Substitutions in a minibinder against a Bacillaceae glutaredoxin family protein

Target sequence: MKKTLTLYGHDGCSFCVKAKGWLKENSIHYTMKDTTDEKNHQEFRQYNSPGVPLLVIKEQETQKEETIIGFTPERYTKALK

Starting binder, 82 residues: GVDLSKLSKKEQKEYIEEVAEIEFEEAEENGVEISVDELPSAWLLNMARRYITNAEDPKYLKVFRKEFIKAYKILKAKKAAQ

The two are predicted to dock like this:
Amino acid sequence: MKKTLTLYGHDGCSFCVKAKGWLKENSIHYTMKDTTDEKNHQEFRQYNSPGVPLLVIKEQETQKEETIIGFTPERYTKALK
Amino acid sequence: GVDLSKLSKKEQKEYIEEVAEIEFEEAEENGVEISVDELPSAWLLNMARRYITNAEDPKYLKVFRKEFIKAYKILKAKKAAQ
């Protein structure tokens, strides 16, 4: 079933840049929410994450959300492929 | 975990510096940049519970928070200079 992905982070974070690159390389669609923007920052804060990047995976049918704090190729592969 | 009330202030600082090193290495391994100036209170408390037995005591949680943030910033600065 279809999942929607949102990535919270910013370009000053090397791990965020790596996460964006991995998603692009794998042709995975996602919404980027740059946390330097105040509205996005407020949304990010509600997830109780200690840092960025934060990937939010929303299952469309159930509306259930999962989060991945940080980026490694292994964890993104396990969650998205 | 460690009971901070049984340590001198110097020993408390040294222990919490070790905790900061462990957490910094884990963050790097997990590919996360921790926003230490904006750490959620619940996240910090849960972390403290893993390392000290008196995390529920506001006196020792305050010591833990202060020394952790200070040590963590030094580690981030050292990494950035490399």
């Amino acid at each position: 079933m279809k999942k929607t992905l949102t990535l919270y982070g910013h370009d000053g974070c090397s791990f965020c840049v790596k996460a964006k690159g991995w998603l692009k390389e794998n042709s995975i669609h996602y919404t980027m929410k740059d946390t330097t923007d105040e509205k996005n920052h407020q949304e990010f804060r509600q997830y109780n994450s200690p840092g960025v990047p934060l990937l939010v995976i929303k299952e469309q049918e159930t509306q259930k959300e999962e989060t991945i704090i940080g980026f490694t190729p292994e964890r993104y592969t396990k969650a998205l492929k | 975990g460690v009971d901070l009330s049984k340590l001198s202030k110097k020993e408390q600082k040294e222990y919490i510096e070790e905790v900061a090193e462990i957490e910094f290495e884990e963050a790097e391994e997990n590919g996360v940049e921790i926003s230490v100036d904006e750490l959620p209170s619940a996240w910090l408390l849960n972390m403290a519970r893993r390392y000290i037995t008196n995390a529920e005591d506001p006196k020792y949680l305050k010591v833990f928070r202060k020394e952790f943030i200070k040590a963590y910033k030094i580690l981030k600065a050292k990494k950035a200079a490399q």

The site on this glutaredoxin family protein centered on the target loops carrying N48 to P53 and G70 to T72, bordered by C13, F15, H41, I69 and R75. The binder met it with the end of its first helix, the following loop and the start of its second helix. All structures and binding outcomes here were computational predictions, not laboratory measurements.

At the start, backbone hydrogen bonds joined binder N30 and G31 to target F71, binder E33 to target V52, and binder S35 to target P50. Binder V32 lay against target G51, I69 and G70, while binder I34, L39 and W43 gathered around target P50. This design was the first incumbent, the running best on which each new design was built and against which it was compared. All substitutions were in the binder.

Design 1 combined G31L, V32Y and P40Y and was strongly disfavored by the calculation. No reliable pose emerged, so the new contacts were unknown. The small original residues had sat against the target, G31 at F71, V32 at G51, I69 and G70, and P40 at N48 and S49, and there may have been no room for larger ones.

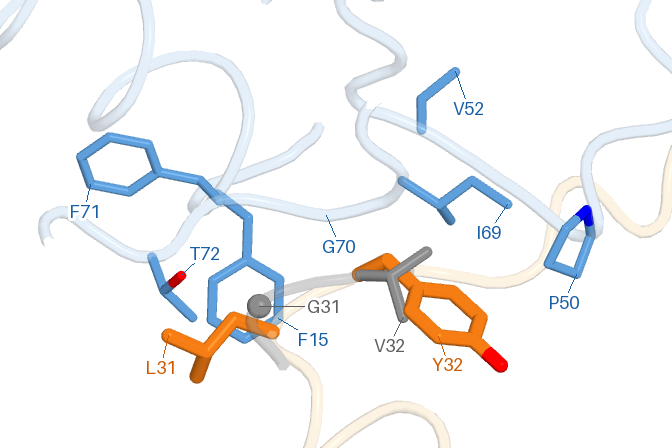
V32Y and G31L near target I69, G70 and F71, with old side chains in gray, new ones in orange and target residues in blue. Only one of the repeated predictions is pictured each time, with dashes for its possible hydrogen bonds; a bond that most other predictions lack is treated as absent in the text.

With G31F, E33F and W43F, design 2 ranked far lower, and its placement on the target was uncertain. Binder E33 had rested on target C13, and binder W43 on target P50. Glycine can adopt backbone angles that other residues resist, so replacing G31 may have distorted the exit from the first helix, although any of the three substitutions could have contributed.

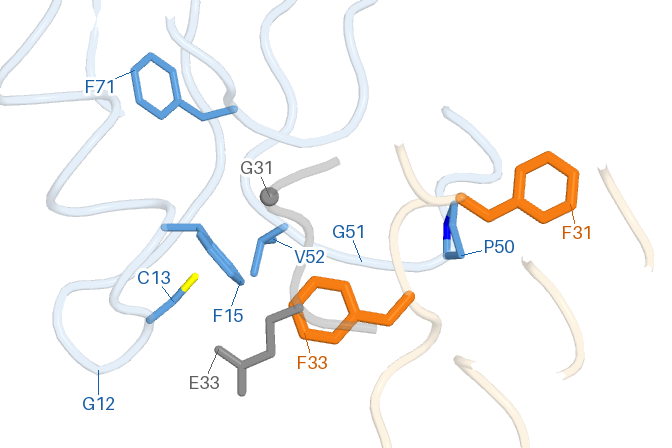
E33F and G31F near target C13, V52 and F71, with the variant laid onto the earlier design's pose.

For design 3, carrying N30V, G31S and S35K, the predicted effect was strongly negative. The complex could not be modelled with confidence. All three original residues had made backbone hydrogen bonds, to target F71 or P50. Serine adds little bulk, so if position 31 was responsible, glycine's flexibility may have mattered as well as its size.

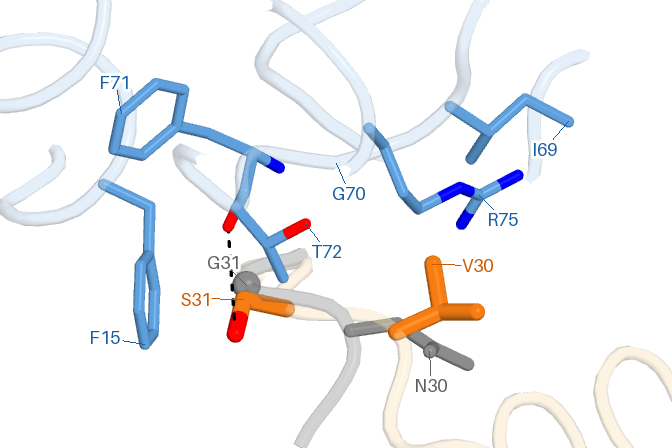
G31S and N30V near target F71, T72 and R75.

N30F, G31F and E38W, in design 4, were predicted to diminish binding sharply, again without a dependable pose. Aromatic rings replaced the binder residues bonded to target F71, and tryptophan replaced the glutamate that had hydrogen-bonded to target H41. The separate effects could not be resolved.

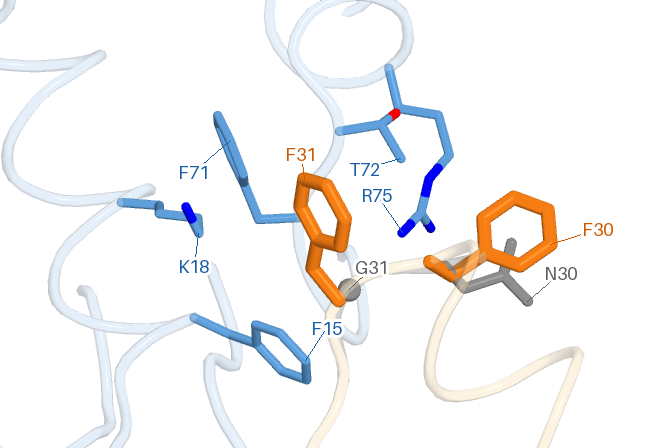
G31F and N30F near target F15, F71 and R75.

Design 5 paired N30Y with I34F and ranked lower. Binder Y30 kept the backbone hydrogen bonds to target F71 and R75 and added packing against R75, while binder F34 still touched target P50. The contacts did not explain the decline.

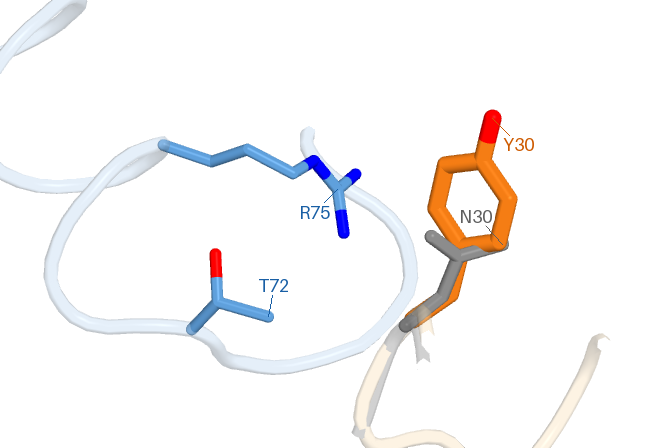
N30Y beside target T72 and R75.

Design 6, made of N30Q, E33W and I34T, was disfavored by the calculation. Binder Q30 gained a hydrogen bond to target R75. Binder W33 retained its backbone bond to target V52 and packed against both C13 and V52, and binder T34 stayed on target P50. As in design 5, additional contacts did not bring a better prediction.

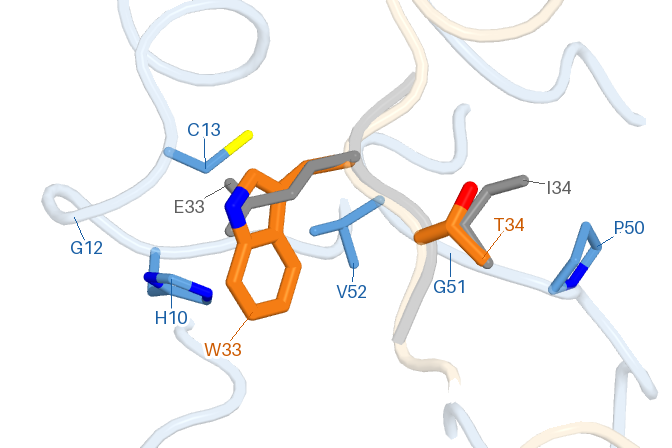
E33W and I34T near target C13, P50 and V52.

Design 7 introduced N30L, V32F and I52F, with a large negative predicted effect. Binder L30 preserved the backbone bonds and leaned on target R75, and binder position 52 had no persistent target contact before or after. Binder F32 still reached target I69 and G70 but traded G51 for P50, while binder I34 lost its hold on P50. The ring may have been too large for the valine's place and displaced the neighboring loop.

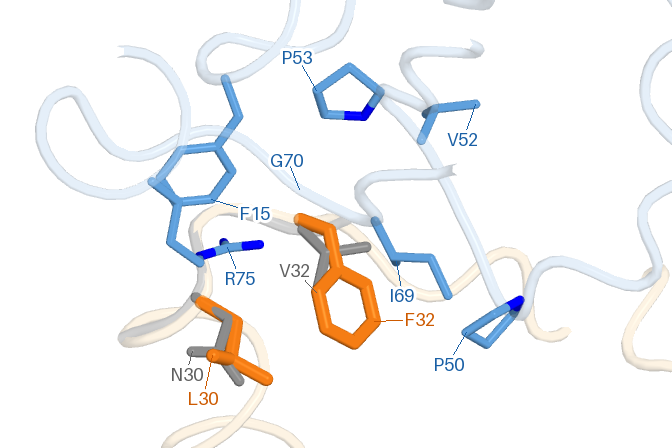
V32F and N30L near target P50, I69, G70 and R75.

V32F, E33V and E38T together made design 8, which ranked much lower and yielded no trustworthy pose. It enlarged binder residue 32 and removed the glutamates that had met target C13 and H41. Crowding at 32 was plausible but was not isolated.

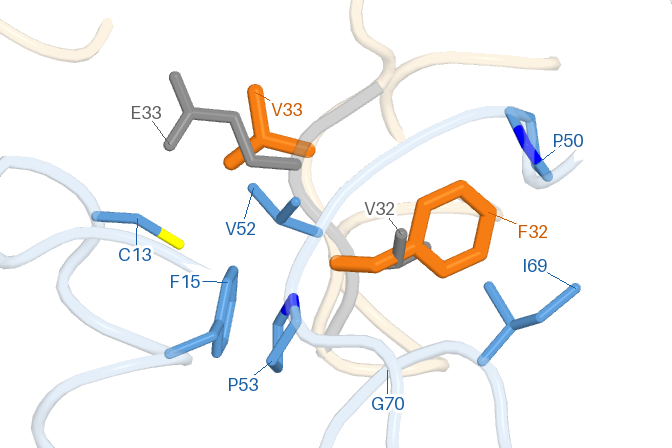
V32F and E33V near target C13, V52, I69 and G70.

Design 9, with E28D and E33R, was predicted to diminish binding greatly. Its binding geometry was unresolved. Aspartate shortened the binder side chain that had lain against target F15, and arginine reversed the charge beside target C13, but either could have been the cause.

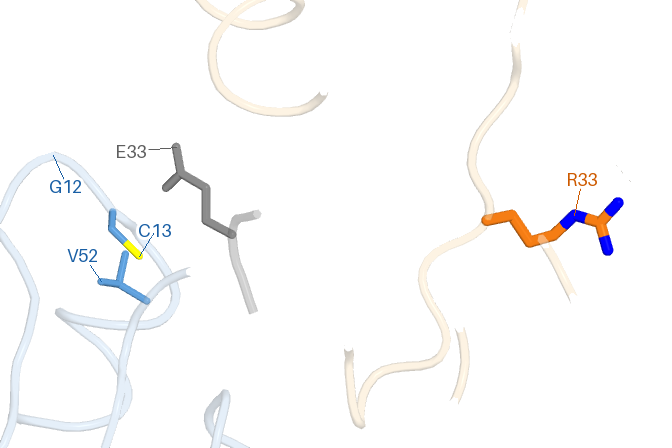
E33R near target G12, C13 and V52, with the variant laid onto the earlier design's pose.

In design 10, V32F, E33D and V63F were heavily disfavored by the calculation. Binder D33 kept the glutamate's contacts, and position 63, in the binder's third helix, made no steady target contact. Binder F32 touched target I69 and G70 but no longer G51. The backbone bond from binder N30 to target F71 disappeared, as did the packing of binder I34 on target P50. Losses on both sides of residue 32 again suggested that the loop had been pushed out of place.

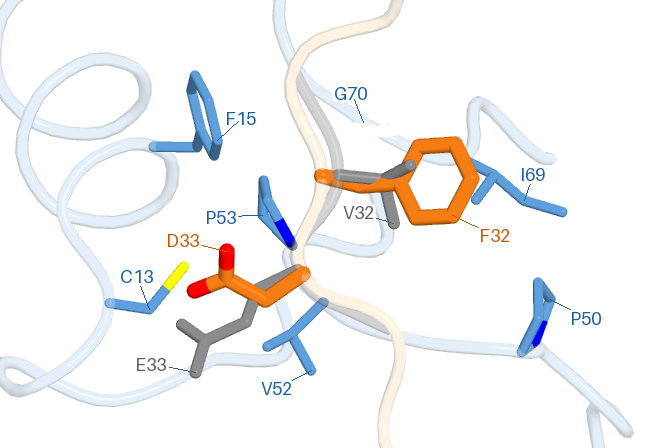
V32F and E33D near target C13, V52, I69 and G70.

The predicted effect of V32R and S35T, design 11, was negative. Binder T35 kept its backbone bond to target P50, added another hydrogen bond there and touched target G51. Binder R32, however, lost the valine's packing and brought a positive charge close to target R75, and the same N30 and I34 contacts vanished as in design 10. Poor fit at 32, compounded by repulsion, was the likeliest explanation.

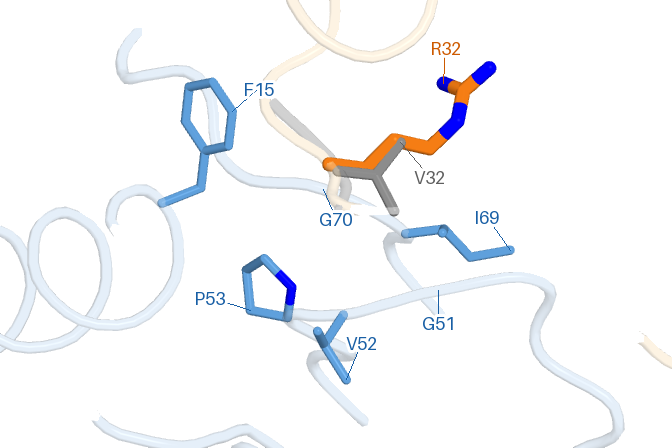
V32R near target G51, I69 and G70.

Design 12 carried S35N and I69V and was favored by the calculation. Binder N35 made the same backbone bond to target P50 as the serine had, and binder residue 69, in the third helix, had no lasting target contact in either form. The contacts did not account for the gain, which may have reflected a subtle change in loop shape or helix packing. Both substitutions were carried forward in the new incumbent.

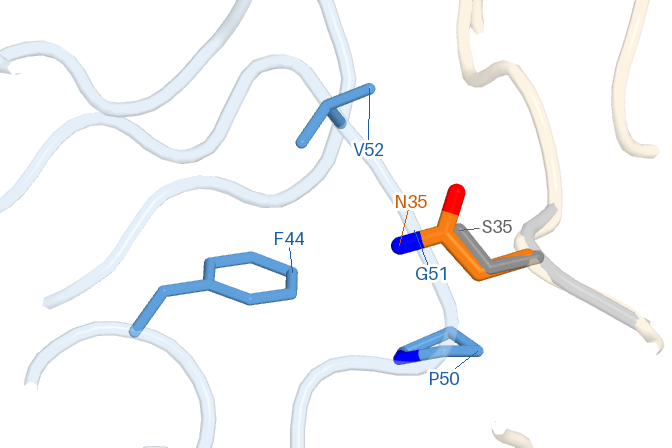
S35N near target F44, P50 and G51.

Design 13 added I34F and L39A and ranked below the new incumbent. Binder F34 remained against target P50, but binder A39 lost the leucine's contact with that proline and only grazed target R45. Removing nonpolar cover from the proline ring probably carried a cost, though I34F had also been part of the disfavored design 5.

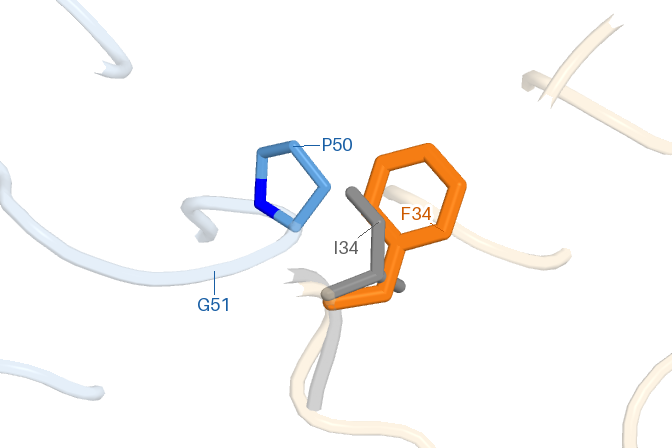
I34F beside target P50 and G51.

I34A and E38H, in design 14, were predicted to diminish binding. In the incumbent, binder E38 had hydrogen-bonded to target H41 and formed a salt bridge and a backbone hydrogen bond with target R45. Histidine, lacking the negative charge, kept none of these. Binder A34 only brushed target P50 and G51, while binder W43 gained a backbone hydrogen bond to target N48. The loss of the glutamate's interactions offered a reasonable explanation.

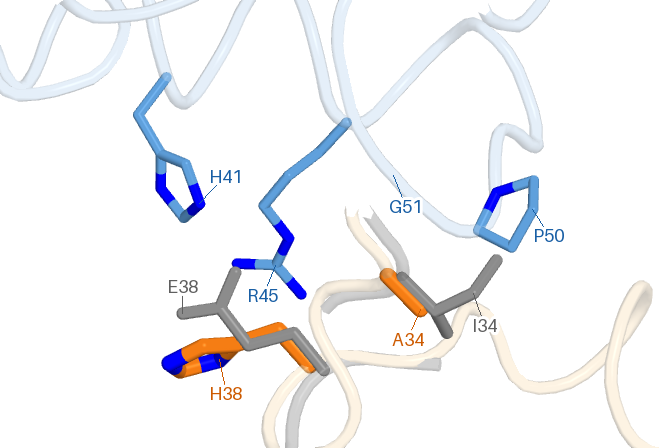
E38H and I34A near target H41, R45, P50 and G51.

Design 15 brought together I34V, S41D and Y72M, and the predicted effect was positive. Binder V34 made only faint contact with target P50 and G51, and binder positions 41 and 72, in the second and third helices, had no steady target contacts. Elsewhere, binder N35 gained packing against target G51, binder W43 formed the backbone bond to target N48, and binder E28 left target F15. The loop may have settled differently, but no single substitution could be credited, and the W43 bond had also appeared in design 14. All three were kept in the next incumbent.

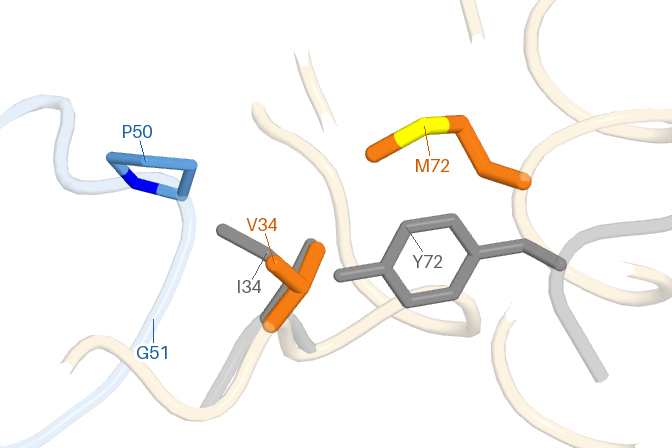
I34V and Y72M, with target P50 and G51 drawn.

Design 16 applied V34I, L39I and P40K and ranked far lower. The restored isoleucine at binder position 34 made only faint contact, and binder I39 lost the leucine's packing on target P50. Binder K40 exchanged the proline's packing against target N48 and S49 for a hydrogen bond to the backbone of target R45. The new N35 and W43 contacts were lost, although binder E28 returned to target F15. Leucine's shape and proline's rigidity may both have helped seat this end of the loop.

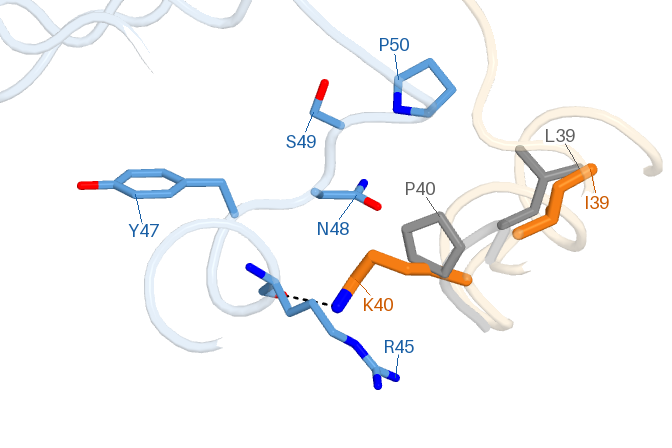
P40K and L39I near target R45, N48, S49 and P50.

Design 15 was the best overall. With I34V, S35N, S41D, I69V and Y72M, it ranked far higher than the start and had a confidently predicted interface.

Final binder sequence: GVDLSKLSKKEQKEYIEEVAEIEFEEAEENGVEVNVDELPDAWLLNMARRYITNAEDPKYLKVFRKEFVKAMKILKAKKAAQ

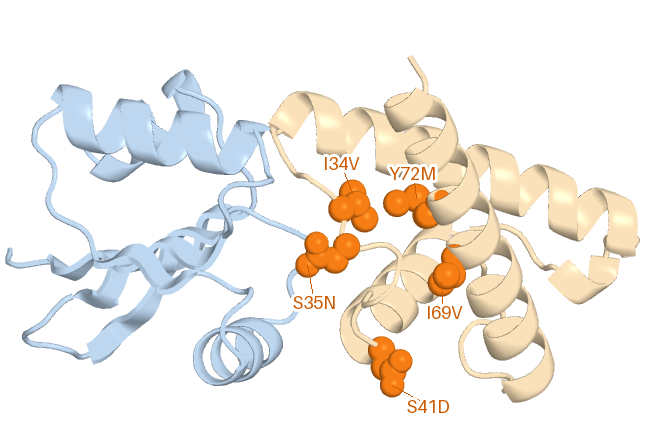
The final complex, with the target in pale blue, the binder in pale orange and side chains that differ from the start as orange spheres.

The predictions favored a binder loop fitted closely to the target's backbone, with hydrogen bonds from binder N30 and G31 to target F71, from E33 to target V52, and from N35 to target P50. The preferred side chains were asparagine at 30, glycine at 31, a compact nonpolar valine at 32 against target G51, I69 and G70, and glutamate at 33 beside target C13. Valine at 34 and asparagine at 35 accompanied the gains. Further along, the calculation favored glutamate at 38 facing target H41, leucine at 39 and tryptophan at 43 around target P50, and proline at 40 against target N48 and S49.

The predictions argued against replacing binder G31, putting an aromatic ring or a positive charge at 32, removing the acid at 38, or reshaping L39 and P40. Enlarging loop side chains to add contacts was generally disfavored too. Since substitutions were always made in groups, these preferences remained inferences from the combinations modelled.